# Shaping an antibody against an aminotransferase

The target is an aminotransferase class I/class II large domain-containing protein from a Verrucomicrobiota bacterium, possibly just one domain of it: MRNLPFYRANFKEIIRLREQVASALASVGFVVLPSQTNFLLVKPPRLVARTWQRKLREHNVLVRWFSDSRVKDYLRITIGSEKEMGALMRTVKAILKR

The starting binder is an antibody Fv: VH: QVQLQESGPGLVAPSQSLSITCTVSGFSLTSYIVNWVRQPPGKGLEWLGMIREDGSTNYNSALKSRLSISKDNSKSQVFLKMNSLHTDDTARYYCARYDYNSGFYWGQGTTLTVSS VL: DIVLTQSPASLSASVGETVTITCRASGNALELLAWYQQKQGKSPQLLVYYADNLEDGVPSRFSGSGSGTQYSLKINSLQPEDFGSYYCQHYDSKSVTFGGGTKLEIK

The two are predicted to dock like this:
Amino acid sequence: MRNLPFYRANFKEIIRLREQVASALASVGFVVLPSQTNFLLVKPPRLVARTWQRKLREHNVLVRWFSDSRVKDYLRITIGSEKEMGALMRTVKAILKR
Amino acid sequence: QVQLQESGPGLVAPSQSLSITCTVSGFSLTSYIVNWVRQPPGKGLEWLGMIREDGSTNYNSALKSRLSISKDNSKSQVFLKMNSLHTDDTARYYCARYDYNSGFYWGQGTTLTVSS
Amino acid sequence: DIVLTQSPASLSASVGETVTITCRASGNALELLAWYQQKQGKSPQLLVYYADNLEDGVPSRFSGSGSGTQYSLKINSLQPEDFGSYYCQHYDSKSVTFGGGTKLEIK
Repeated sequence: MRNLPFYRANFKEIIRLREQVASALASVGFVVLPSQTNFLLVKPPRLVARTWQRKLREHNVLVRWFSDSRVKDYLRITIGSEKEMGALMRTVKAILKR
Repeated sequence: QVQLQESGPGLVAPSQSLSITCTVSGFSLTSYIVNWVRQPPGKGLEWLGMIREDGSTNYNSALKSRLSISKDNSKSQVFLKMNSLHTDDTARYYCARYDYNSGFYWGQGTTLTVSS
Repeated sequence: DIVLTQSPASLSASVGETVTITCRASGNALELLAWYQQKQGKSPQLLVYYADNLEDGVPSRFSGSGSGTQYSLKINSLQPEDFGSYYCQHYDSKSVTFGGGTKLEIK
């Protein structure tokens, strides 16, 4: 059960983590759109976004992909806990491994 | 094959400026980030800054008032300029390509001595 | 900026021993951490990237591990060519940071 109360400290932590994850994804080749929300829109490297979504899901990392032609190159990643963002980056690392 | 070759003046007097050129081959500067790193004799590695594919830069905050990094994509050259040199700037200067799928691929480095 | 504290600064070991070098980050490095070997008078050479991915051509006696703020490089069964200096590195889209280095010397 998700317990995410709407609180000022919680917003500050989300913003900090959003910026950290955005910088990390950019450093491994993602194009990361600017965000003022609790999610990021990102264009992944090397593989199409739908394939990335499938590979992430195989590691229990859930992100959104949309078939709409305007956004089909992007993934939507909701900013979760530090633990969840760590898992995201570990999985991203595994998918990028040659 | 990927190569980075640094060339610079070798010896410079204090208060003057440094200009070092990194000539690259085997890749395009429009596709990779290039970093500059220095290493004083017997000491560790210190990052100086980077220039991205699009020409934008970031610098080590402690040194940014004295640093400028630029490039010429058509000549496959990246330039490091540092003003107001001190003897503490004596070091081996490296350029390195950042490889998104691994880490830094380094040049051989060039030595700068700052001495009267 | 993430600060990396590398330990030990100096380490003596014999050929055939196993050693571990550690790198502590001041904040979560998100496994964007690399390890380099530097022989005297030479450029650094990449050993490990993304915390635990071994670079092609690096002997399997090298391994990286860690997550969050704690990272390690392990060298099994040291060989004479393994003596030198080792550096951890964190990188993101805006900056790069190096650990202070570990000099690995023959005992």

The site is mostly helical, with target Gln20, Ser23, Ala24, Ser27 and Val28 along one stretch and Met89, Arg90, Lys93 and Lys97 along another. Numbering is sequential within each chain, and the reference is the best design so far. All structures and binding outcomes here are computed rather than measured.

## The light-chain loops

Light-chain Leu30 rests against target Gln20 and Met89. Does Leu30→Pro make a weaker binder?

Result: Yes, a far weaker one is predicted, with no reliable pose. Proline may distort the loop while removing leucine's packing.

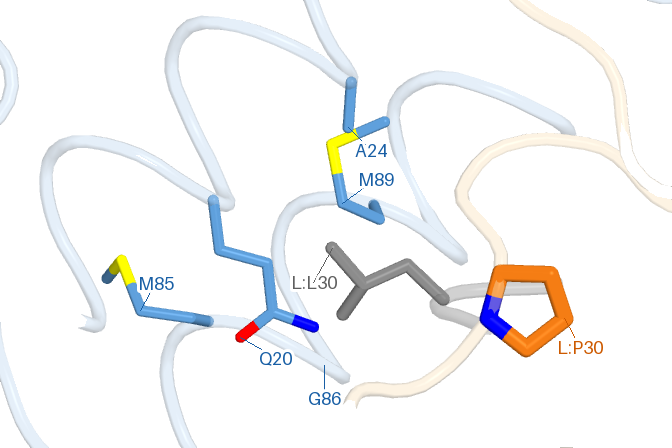
Light-chain Leu30→Pro overlaid on the reference pose near target Gln20 and Met89, with the old side chain gray, the new orange and target residues blue. The close-ups each come from a single predicted structure, whose polar contacts are dashed; the description keeps to bonds found in a majority of the models.

Light-chain Asn53 touches target Lys97, while light-chain Ser93 hydrogen-bonds to target Ser23 and touches Ala26. What happens to affinity with Asn53→Glu/Ser93→Lys?

Result: Predicted affinity falls sharply, and the binder's placement becomes uncertain. Lysine may be too long for serine's spot, though either change could be responsible.

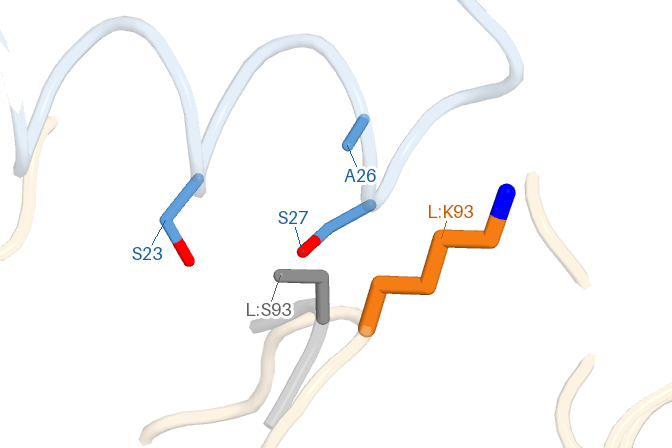
Light-chain Ser93→Lys beside target Ser23, Ala26 and Ser27.

Light-chain Glu31 forms salt bridges with target Arg90 and Lys93. Would swapping the reference for the Glu31→Tyr variant improve binding?

Result: Yes, a predicted improvement, and this becomes the reference. Tyr31 lies against target Met89, Arg90 and Lys93, although light-chain Tyr50 loses a backbone hydrogen bond to Lys93. Arginine and lysine have long hydrocarbon stems, and covering these and the methionine with a ring may be worth more than pairing the charges.

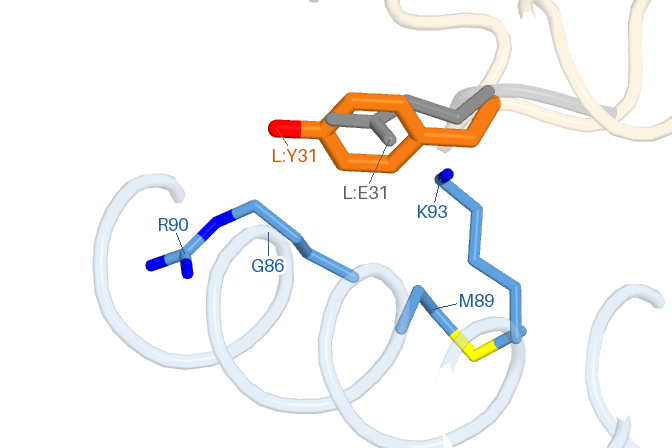
Light-chain Glu31→Tyr beside target Met89, Arg90 and Lys93.

## CDR-H3 and its light-chain partners

Heavy-chain Tyr100 covers target Ser27, Val28 and Gly29, and light-chain Tyr91 also meets Ser27. Does Tyr100→Glu/Tyr91→Leu enhance binding?

Result: No, it greatly reduces modelled binding, leaving no dependable pose. Losing two rings around target Ser27 probably strips away packing.

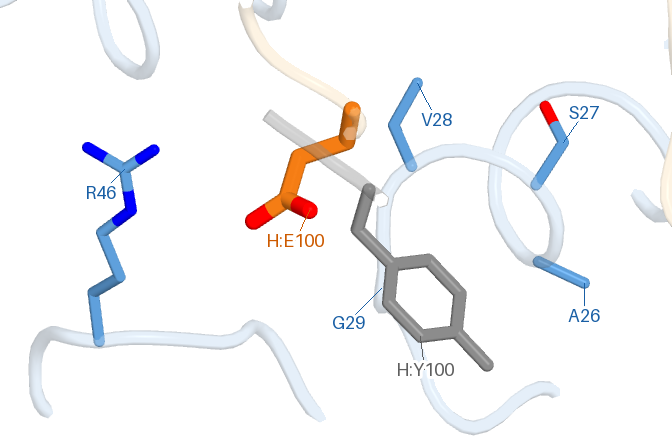
Heavy-chain Tyr100→Glu near target Ser27, Val28 and Gly29.

Heavy-chain Tyr100→Phe/light-chain Asn53→Ser alters the ring over target Ser27 to Gly29 and the contact with target Lys97. What is the predicted consequence?

Result: Decline. It is a large one, with no trustworthy pose. Phenylalanine keeps the ring, so tyrosine's hydroxyl, asparagine's amide or both may matter.

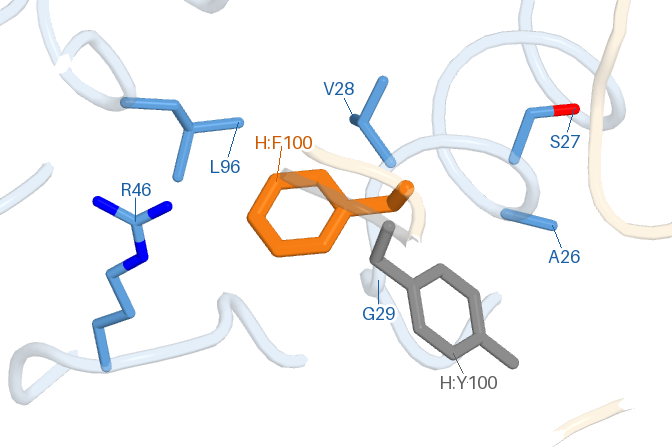
Heavy-chain Tyr100→Phe overlaid on the reference pose near target Ser27, Val28 and Gly29.

Heavy-chain Tyr98 hydrogen-bonds to the backbone of target Ser27, and light-chain Asn53 meets target Lys97. How does Tyr98→Leu/Asn53→Glu bind compared with the reference?

Result: It is predicted to bind much more weakly, with no settled placement. Leucine cannot supply that hydrogen bond, but Glu53 has now appeared in two setbacks and may share the blame.

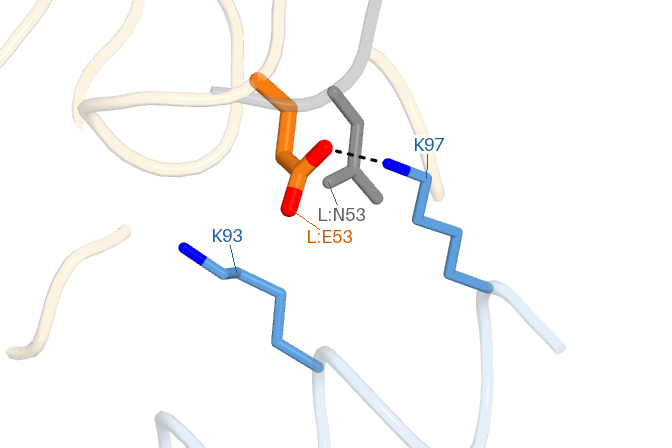
Light-chain Asn53→Glu beside target Lys93 and Lys97.

Heavy-chain Tyr98→Thr/light-chain Tyr31→His replaces one tyrosine bonded to target Ser27 and another lying on target Met89, Arg90 and Lys93. Is this a weaker binder?

Result: Yes, far weaker in the prediction, and its contacts are unresolved. Both replacements are smaller and may fall short of the surfaces the tyrosines reach.

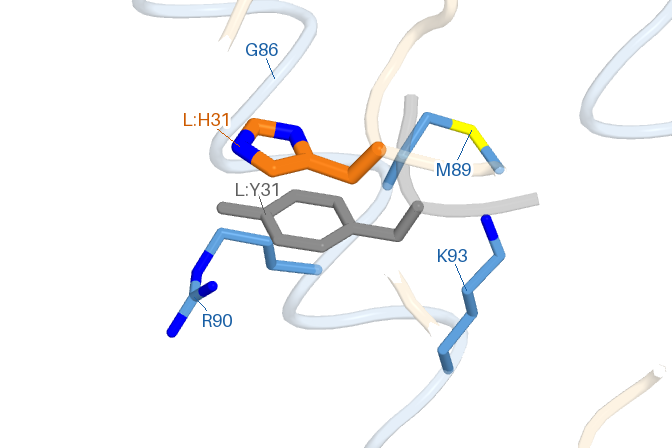
Light-chain Tyr31→His beside target Met89, Arg90 and Lys93.

Heavy-chain Asn101 only grazes target Arg46, while heavy-chain Tyr98 holds the target's Ser27 backbone. What happens to affinity with Tyr98→Asn/Asn101→Glu?

Result: Computed affinity drops steeply, and no clear pose emerges. Asparagine can hydrogen-bond but probably lacks tyrosine's reach. The added charge could also contribute.

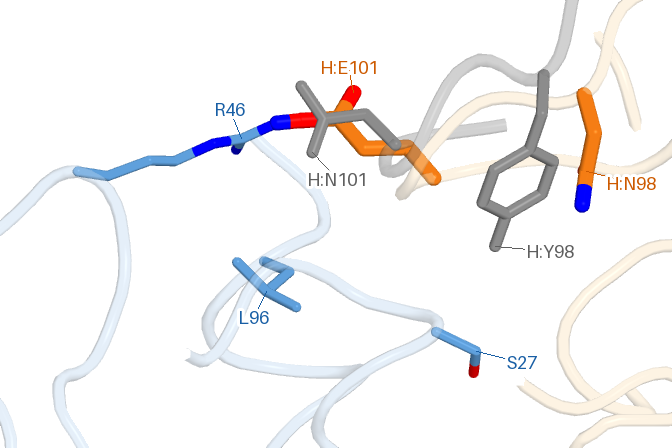
Heavy-chain Tyr98→Asn/Asn101→Glu with target Ser27, Arg46 and Leu96.

## Around target Ser27 and Lys93

Light-chain Asp92 brushes target Ser23 and Ser27, and light-chain Ser93 hydrogen-bonds to both. Would Asp92→Ser/Ser93→Asp improve on the reference?

Result: No, it is predicted to be a lateral move, so the reference stays. Ser92 remains peripheral. Asp93 still bonds to both target serines and touches Ala26, but loses a backbone hydrogen bond to Ser23. Elsewhere, light-chain Glu55 gains a salt bridge with target Arg98. These small shifts may cancel out.

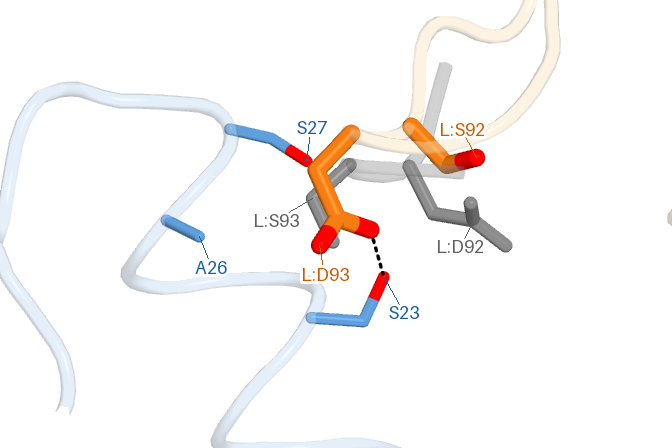
Light-chain Asp92→Ser/Ser93→Asp beside target Ser23, Ala26 and Ser27.

Heavy-chain Tyr100 sits over target Ser27 to Gly29, and light-chain Asp52 forms a salt bridge with target Lys93. Does Tyr100→Leu/Asp52→Gln enhance binding?

Result: No, expected binding is much reduced, without a credible pose. The cost could come from losing the flat ring, the charge pair or both.

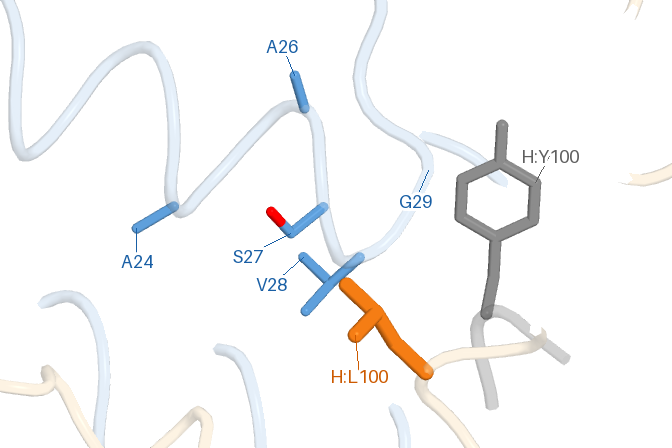
Heavy-chain Tyr100→Leu overlaid on the reference pose near target Ser27, Val28 and Gly29.

Heavy-chain Gly103 has no consistent target contact, whereas light-chain Tyr50 leans on target Val28 and Lys93. What verdict describes the predicted effect of Gly103→Ser/Tyr50→Trp?

Result: Improvement. Both changes enter the reference. Trp50 keeps tyrosine's partners and also reaches target Leu96, while light-chain Asn28 loses a backbone hydrogen bond to target Gln20. The larger ring plausibly covers more hydrophobic surface. Ser103 makes no lasting contact, but could help indirectly.

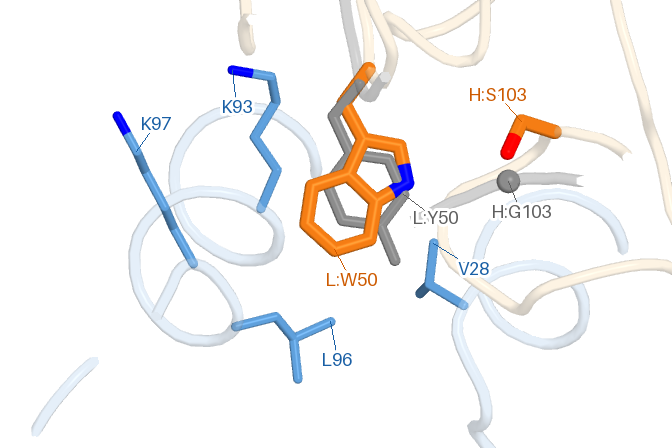
Heavy-chain Gly103→Ser/light-chain Tyr50→Trp with target Val28, Lys93 and Leu96.

## Across the two helical stretches

Light-chain Tyr31 now contacts target Gly86, Met89, Arg90 and Lys93, hydrogen-bonding to Arg90, and light-chain Leu32 touches target Ala24. How does Tyr31→Lys/Leu32→Phe compare with the reference?

Result: Modelled binding is far weaker, with no convincing placement. Lysine brings a positive charge toward two others, and phenylalanine may crowd target Ala24.

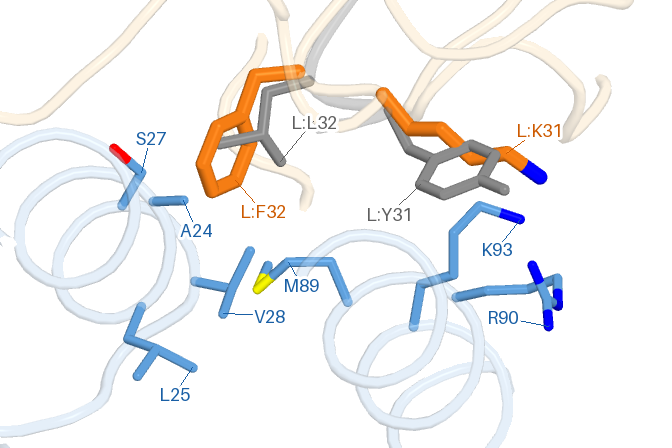
Light-chain Tyr31→Lys/Leu32→Phe overlaid on the reference pose near target Ala24, Arg90 and Lys93.

Heavy-chain Tyr100→Ile/light-chain Asp52→Tyr replaces the ring on target Ser27 to Gly29 and the charge partner of target Lys93. Does it make a weaker binder?

Result: Yes, a much weaker one is expected, and the pose is uncertain. Branched isoleucine may fit poorly where a ring lay, and tyrosine cannot keep the salt bridge.

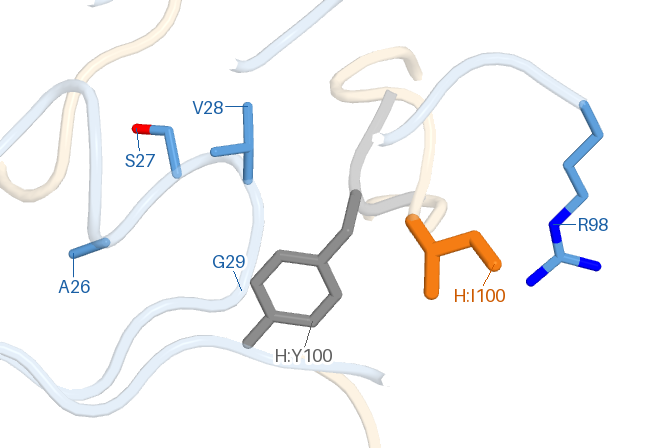
Heavy-chain Tyr100→Ile overlaid on the reference pose near target Ser27, Val28 and Gly29.

In this reference, light-chain Asn53 hydrogen-bonds to target Lys93, and light-chain Asp92 skims target Ser23 and Ser27. What does Asn53→Lys/Asp92→Tyr do to affinity?

Result: Predicted affinity plunges, leaving no reliable contacts to inspect. Repulsion from target Lys93 and Lys97 is plausible, as is crowding by the new tyrosine.

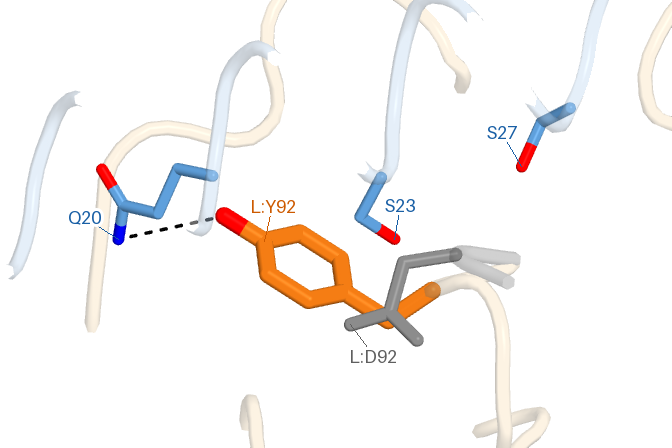
Light-chain Asp92→Tyr near target Gln20, Ser23 and Ser27.

Light-chain Tyr31 spans target Gly86, Met89, Arg90 and Lys93, and light-chain Asp52 pairs with that lysine. Would switching to Tyr31→Gln/Asp52→Trp improve binding?

Result: No, it is a major predicted setback with no well-defined pose. Target Lys93 would lose both its aromatic neighbour and its charge partner, which may explain the drop.

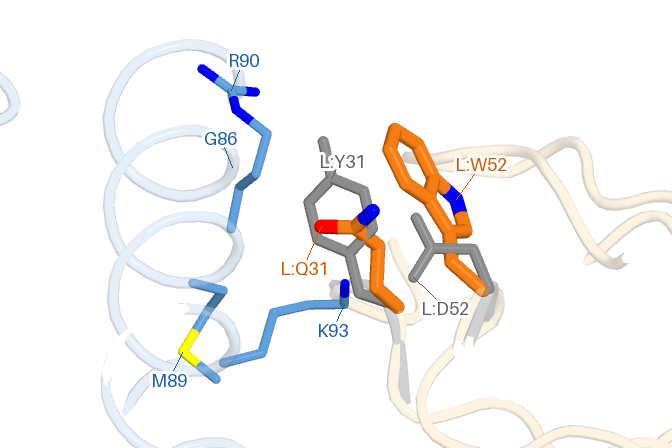
Light-chain Tyr31→Gln/Asp52→Trp overlaid on the reference pose near target Met89, Arg90 and Lys93.

Light-chain Leu30 touches target Gln20, Val21, Ala24 and Met89, while light-chain Asp92 scarcely reaches target Ser23 and Ser27. Does Leu30→Trp/Asp92→Asn enhance binding?

Result: Yes, it enhances predicted binding, and both changes are kept. Trp30 retains leucine's partners, adds target Leu17, Glu82, Met85 and Gly86, and hydrogen-bonds to Gln20. Light-chain Tyr31 gives up its Gly86 contact, and Asn92 stays marginal. A broad ring bridging both helical stretches is the likely benefit, though neither change is tested alone.

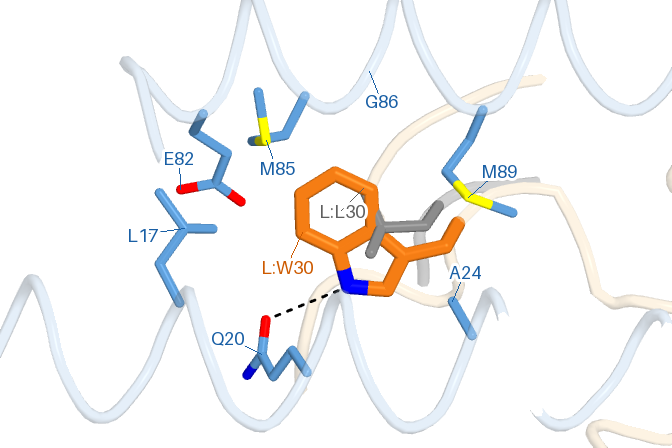
Light-chain Leu30→Trp among target Leu17, Gln20, Glu82, Met85 and Met89.

## What this surface wants

The best design overall combines heavy-chain Gly103→Ser with light-chain Leu30→Trp/Glu31→Tyr/Tyr50→Trp/Asp92→Asn. It has a confidently modelled interface and is predicted to bind far better than the start.

Its sequence is: VH: QVQLQESGPGLVAPSQSLSITCTVSGFSLTSYIVNWVRQPPGKGLEWLGMIREDGSTNYNSALKSRLSISKDNSKSQVFLKMNSLHTDDTARYYCARYDYNSSFYWGQGTTLTVSS VL: DIVLTQSPASLSASVGETVTITCRASGNAWYLLAWYQQKQGKSPQLLVYWADNLEDGVPSRFSGSGSGTQYSLKINSLQPEDFGSYYCQHYNSKSVTFGGGTKLEIK

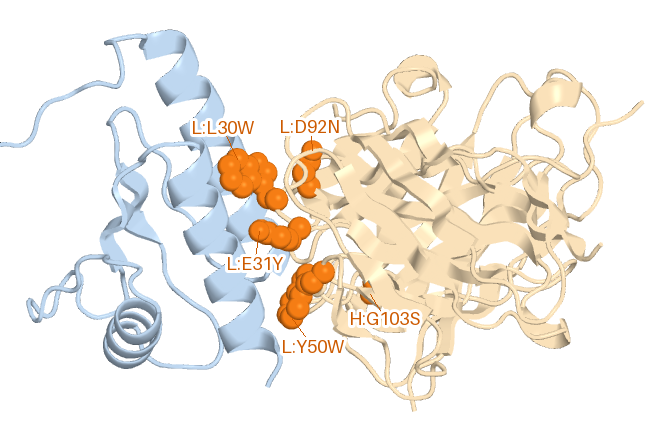
The final complex, with the target pale blue, the binder pale orange and side chains that differ from the start as orange spheres.

The predictions favor large light-chain aromatics on the helical face: Trp30 between target Gln20 and Met89, Tyr31 along target Arg90 and Lys93, and Trp50 over target Val28 and Leu96. Only Tyr31's benefit is shown in isolation.

They also favor keeping heavy-chain Tyr98 and Tyr100 around target Ser27, and light-chain Asp52 and Asn53 beside the target lysines. Every variant replacing one of these fares far worse, though always with a second change present. Small polar or acidic side chains appear to suit light-chain positions 92 and 93.

The modelling argues against proline at light-chain position 30, lysines facing the target's basic patch, and trading the light-chain Asp52 salt bridge for an aromatic ring.